# Editing a helical minibinder against an archaeal IclR-type HTH protein

The starting design is a 68-residue minibinder that lays its second and third helices against a largely hydrophobic, helical surface of the target, an archaeal HTH IclR-type domain-containing protein. All structures and outcomes here are computed, and none comes from an assay.

Target sequence: MEPSQILENLFDNKILKIIKHFLKNEDKEYYLREVSRHTRVSPASTYRILNKLYAMDLLLMREIKTMKLYKLNINKNVEFIKSIMEIDVLQYFIENILRIPNIEEILLLGQKGKSKSNVLLLGTNIDVASLKLIIAEIKQKYDYTINQMSLSKEQYEQMSSMGLYPGSKKVLYKRV

Starting design: GDEEDEKAVKKAIKFFKELSGGDVSDEELEDVAEILRFVVKKYNFKDSEEMLEQLEQIAKLLAPLMDI

Binder helix 2 runs along target P3, I6, L7 and L10 and reaches F80, S83 and I84. Helix 3 covers target F11, I19, M56, L58, N77, F80 and I81, and binder D67 forms salt bridges with target R48 and K52. Each mutant is made from the parent sequence, meaning the best design so far, and compared with it.

## L61Q

Binder L61, in helix 3, packs against target L58, N77, F80 and I81. In our computational screen, L61Q is predicted to weaken binding greatly. No reliable binding pose emerges, probably because a polar amide suits this greasy patch poorly.

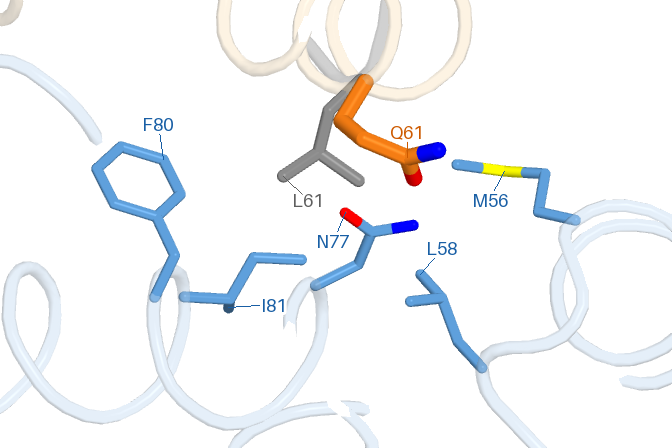
L61Q near target L58, N77, F80 and I81, with the old side chain gray, the new one orange and target residues blue. In every panel, a dashed line is a polar contact in that particular model; some don't hold up in repeat predictions, and the text doesn't count them.

## E34P, L61E and L65R

Binder E34 rests on target I6, L61 occupies the patch just described, and L65 touches target F11, I19 and M56 while its backbone hydrogen-bonds to D12. We'd expect this mutant to bind far more weakly than the parent sequence. Its placement is uncertain. A proline within helix 2 and charges on hydrophobic contacts are all plausible causes.

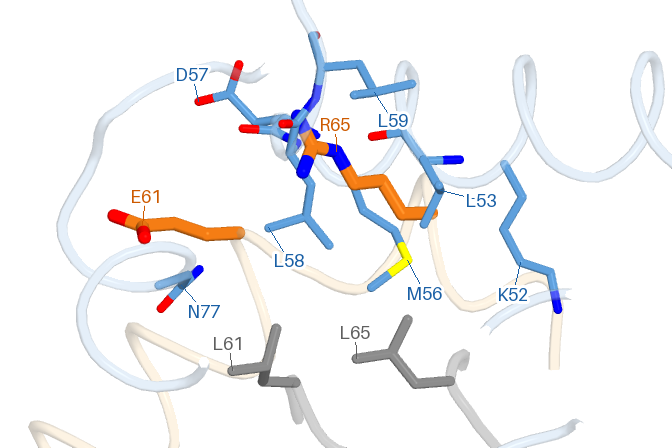
L65R and L61E laid onto the earlier design's pose, near target L53, M56, L58 and N77.

## E28R

Binder E28, in helix 2, lies against target L10. In the model, E28R seems to leave complex formation about the same. Arginine keeps that contact and adds a hydrogen bond to the backbone of target N9. The position appears to accept either charge on a long side chain.

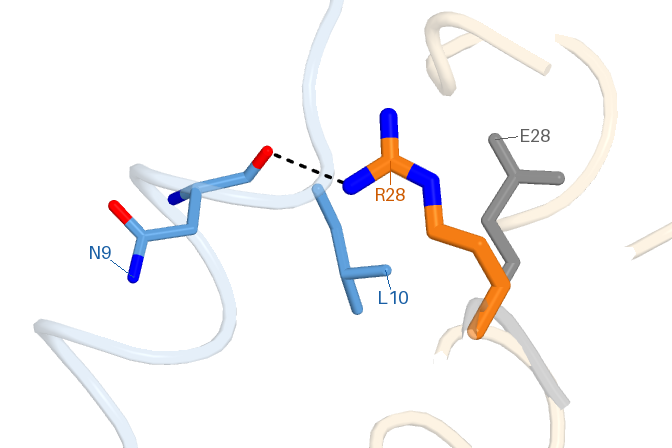
E28R with target N9 and L10.

## K42R

Binder K42, late in helix 2, only grazes target I87. When K42R is modeled, the complex is destabilized. Arginine makes no lasting contact with the target, and so small a change in contacts does not explain the loss.

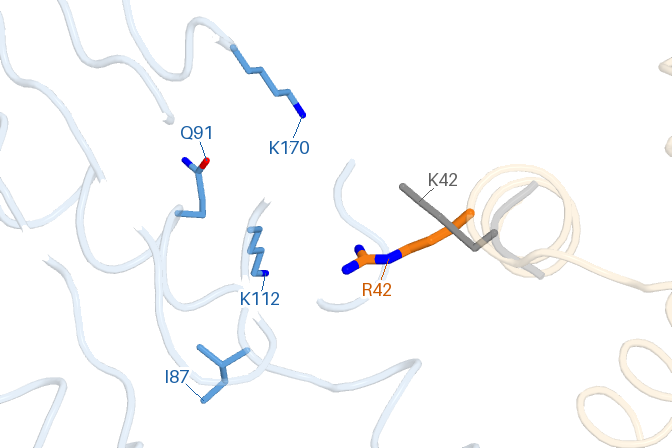
K42R with target I87, Q91, K112 and K170.

## Y43P

Binder Y43, at the end of helix 2, hydrogen-bonds to target S83. Following Y43P, the predicted complex is less stable. No dependable pose is found. Proline removes the aromatic ring and the backbone NH, so it may disturb both the contact and the helix.

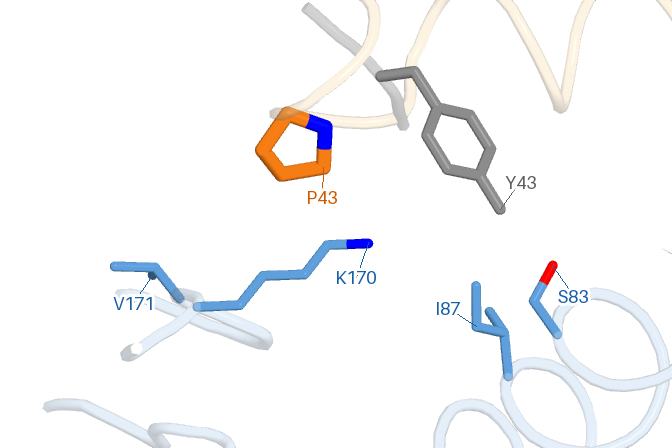
Y43P laid onto the earlier design's pose, near target S83 and I87.

## D31L, K42E and L62F

Binder D31 sits against target I6 and L10, K42 brushes I87, and L62, in helix 3, contacts F11. Together, these edits are predicted to weaken binding sharply. The binder has no well-defined placement. Phenylalanine could crowd target F11, but no single edit can be blamed.

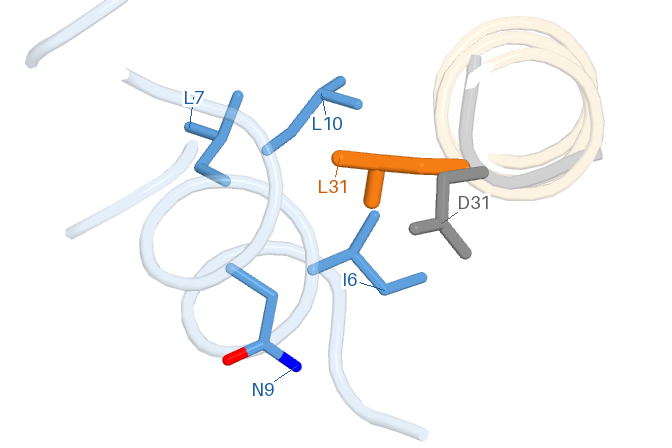
D31L laid onto the earlier design's pose, near target I6, L7, N9 and L10.

## P64G

Binder P64, late in helix 3, packs against target M56 and makes a backbone hydrogen bond to K52. We'd expect P64G to bind far more strongly than the parent sequence, and it is carried forward.

Glycine itself hardly touches either residue, but its surroundings shift. Binder Q57 gains a hydrogen bond to target N77, M66 reaches F11, and I68 reaches I15. Binder L65 loses its contact with target I19 and its backbone bond to D12. Removing the rigid proline may let the end of the chain settle more favorably.

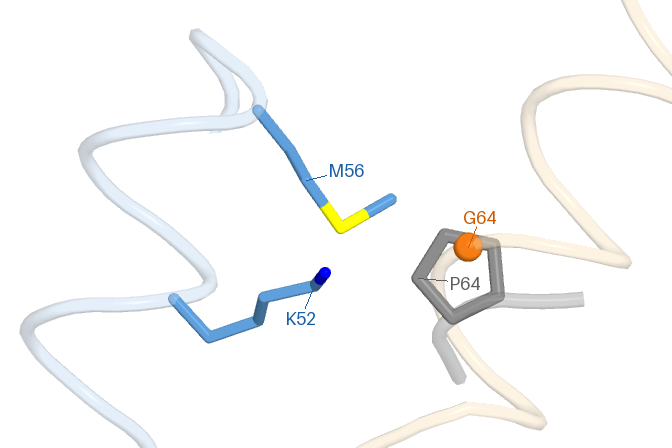
P64G with target K52 and M56.

## V32L, I35V and I68T

In helix 2, binder V32 touches target L10, and I35 touches I6 and L7. The terminal I68 lies on target I15 and K52. Relative to the parent sequence, these edits seem to strongly disfavor the modeled complex.

Binder L32 only skims target L10, V35 trades L7 for I84, and T68 loses I15. Binder D67 also loses its salt bridge to target K52, although backbone hydrogen bonds to that lysine appear. Poorer hydrophobic packing is a likely cause, though the edits cannot be separated.

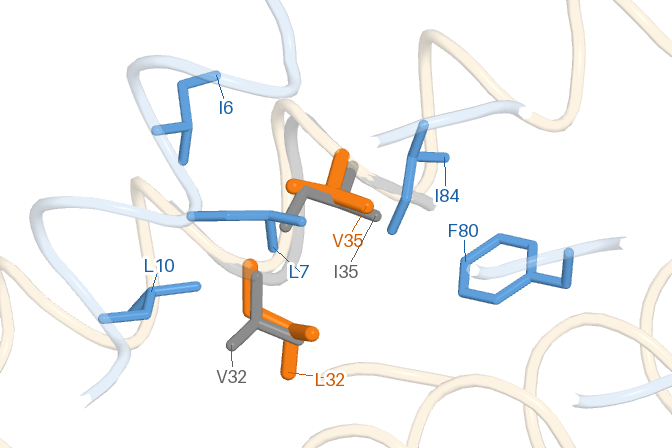
I35V and V32L with target I6, L7, L10 and I84.

## Y43F

This edit removes the hydroxyl from binder Y43, the hydrogen-bond partner of target S83. When Y43F is modeled, the complex is essentially unaffected. The ring packs against target F80 and S83, while binder V39 and L61 lose touch with F80. The hydrogen bond looks dispensable when a ring remains.

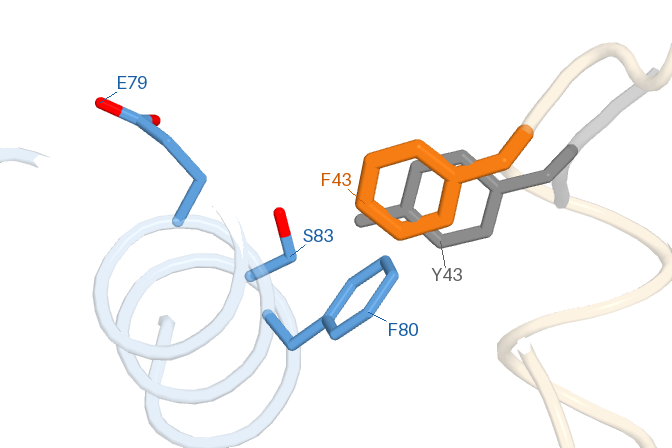
Y43F with target E79, F80 and S83.

## E56K

Binder E56, in helix 3, has no persistent target contact. Following E56K, the predicted complex is about equally stable. Lysine also stays clear of the target, which probably explains the tolerance, although binder Q57 loses its hydrogen bond to target N77.

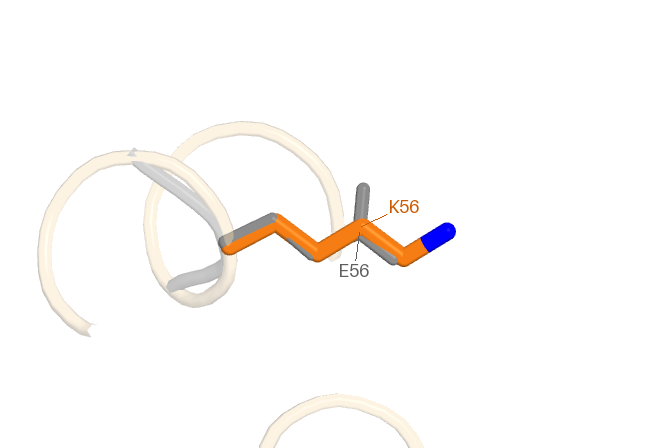
E56K, with no target residue close enough to be drawn.

## I58V

Binder I58, in helix 3, packs against target F80. Our screen predicts that I58V strengthens binding, and it joins P64G in the parent sequence.

Valine keeps the contact. Binder Y43 and Q54 now also meet target F80, while V39 and L61 leave it, and binder F38 gains target S83. The smaller side chain may give its neighbors room to fit better around the F80 ring.

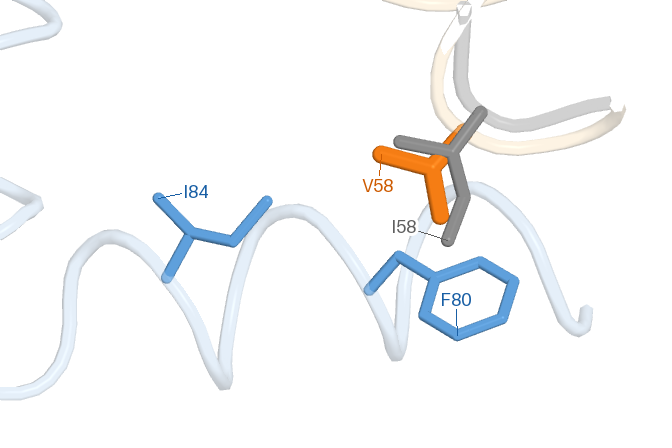
I58V with target F80 and I84.

## I35V, F38A and Q54M

Binder I35 now contacts target I6, L7 and I84, and F38 covers P3, S83 and I84. Binder Q54, in helix 3, hydrogen-bonds to target K76 and lies on F80. We'd expect this mutant to bind much more weakly than the parent sequence.

Binder V35 retains only target I6, A38 scarcely reaches P3, and M54 holds no stable contact. Shrinking the side chains on helix 2 probably leaves a gap, and methionine cannot replace the amide's hydrogen bond.

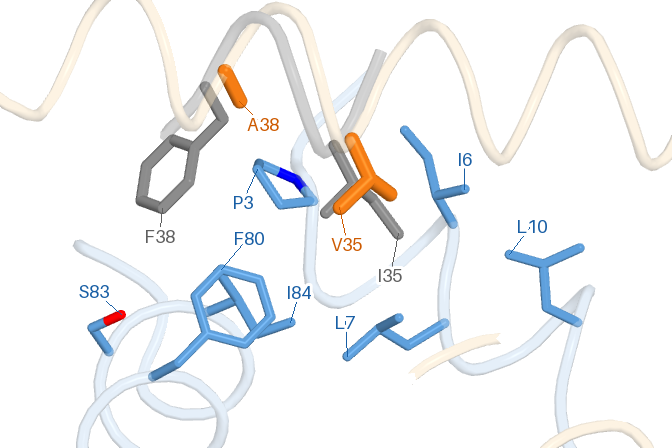
I35V and F38A with target P3, I6, L7, S83 and I84.

## I35F, K42H and M66Q

Binder I35 sits among target I6, L7 and I84, K42 now leans on S83, and M66 touches L10 and F11. In the model, these edits seem to disfavor complex formation heavily. No convincing pose results. Phenylalanine may be too bulky and glutamine too polar for their sites, but neither is tested alone.

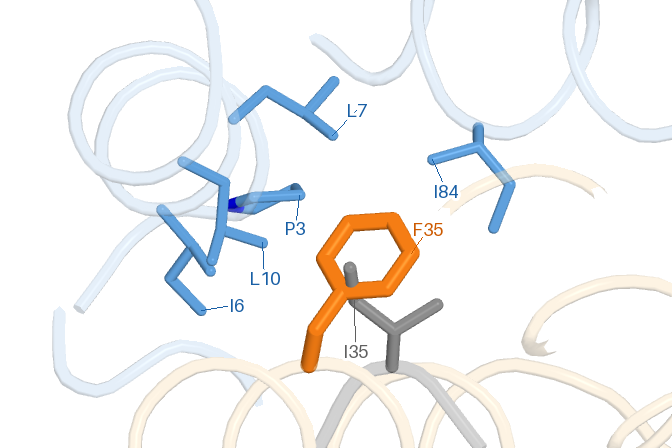
I35F with target I6, L7, L10 and I84.

## E27K, N44K and Q54N

Binder E27, in helix 2, and N44, in the following loop, make no regular target contact, while Q54 engages target K76 and F80. When these edits are modeled, the complex is stabilized, and all three enter the parent sequence.

Asparagine keeps both of glutamine's interactions, neither lysine engages the target, and binder V39 gains target I84. The contacts do not clearly explain the gain or show which edit supplies it.

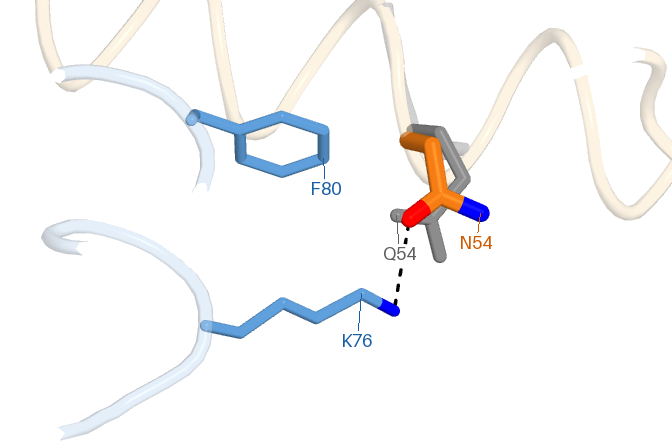
Q54N with target K76 and F80.

## Y43H

Binder Y43 now packs against target F80 and S83 and hydrogen-bonds to S83. Following Y43H, the predicted complex is about as stable as before. Histidine keeps the F80 contact and the hydrogen bond, though it and binder K42 no longer pack on S83. As with phenylalanine, a flat ring seems sufficient.

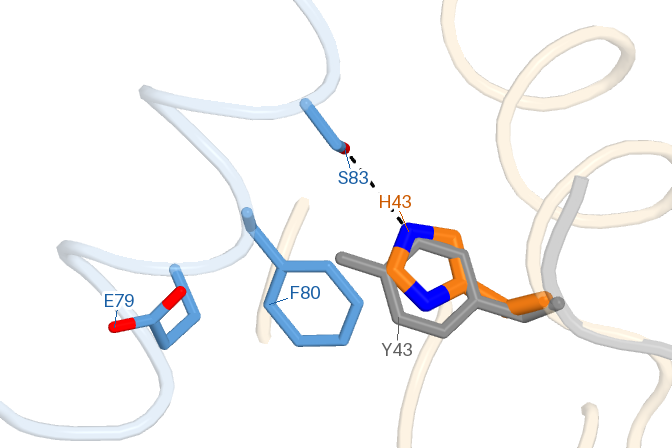
Y43H with target E79, F80 and S83.

## D31E, F38I and L61M

Binder D31 touches target I6 and L10, F38 covers P3, S83 and I84, and L61 contacts L58, N77 and I81. These edits are predicted to weaken binding substantially.

Binder E31 adds a hydrogen bond to target N9, but I38 keeps only P3, and M61 loses target L58. The lost packing probably outweighs the polar gain, suggesting that shape matters as well as hydrophobicity.

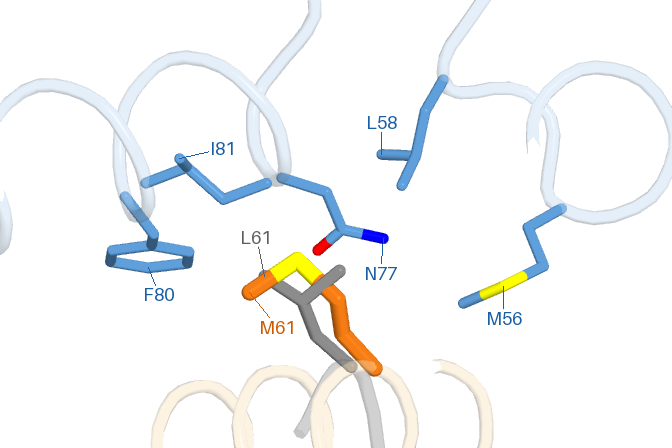
L61M with target L58, N77, F80 and I81.

## The final design

The best design overall carries E27K, N44K, Q54N, I58V and P64G. It is predicted to bind far better than the starting design, with a confidently modeled interface.

Final sequence: GDEEDEKAVKKAIKFFKELSGGDVSDKELEDVAEILRFVVKKYKFKDSEEMLENLEQVAKLLAGLMDI

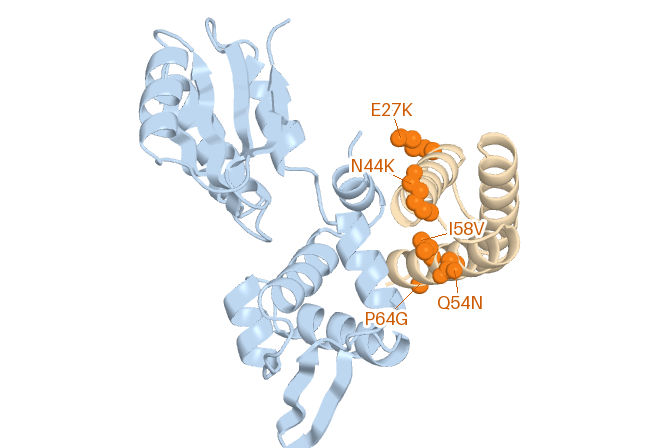
The whole final complex, with the target pale blue, the binder pale orange and side chains that differ from the start as orange spheres.

## What this target wants from a binder

The predictions favor closely fitted hydrophobic side chains. On binder helix 2, I35 and F38 cover target P3, I6, L7 and I84. On helix 3, L61 meets target L58 and I81, while L62, L65 and M66 gather around F11. Mutants that alter these positions all fare much worse in the models, although only L61Q isolates one of them.

Around target F80, the predictions favor valine over isoleucine at binder position 58 and accept tyrosine, phenylalanine or histidine at 43. An amide at binder 54 keeps the hydrogen bond to target K76. Glycine is strongly favored over proline at binder 64, and positions 28 and 56 tolerate charge reversal.

The models argue against glutamine at binder 61, proline at 43 and arginine at 42. More tentatively, they discourage resizing 35 or 38 and placing polar or charged groups on the hydrophobic face of helix 3.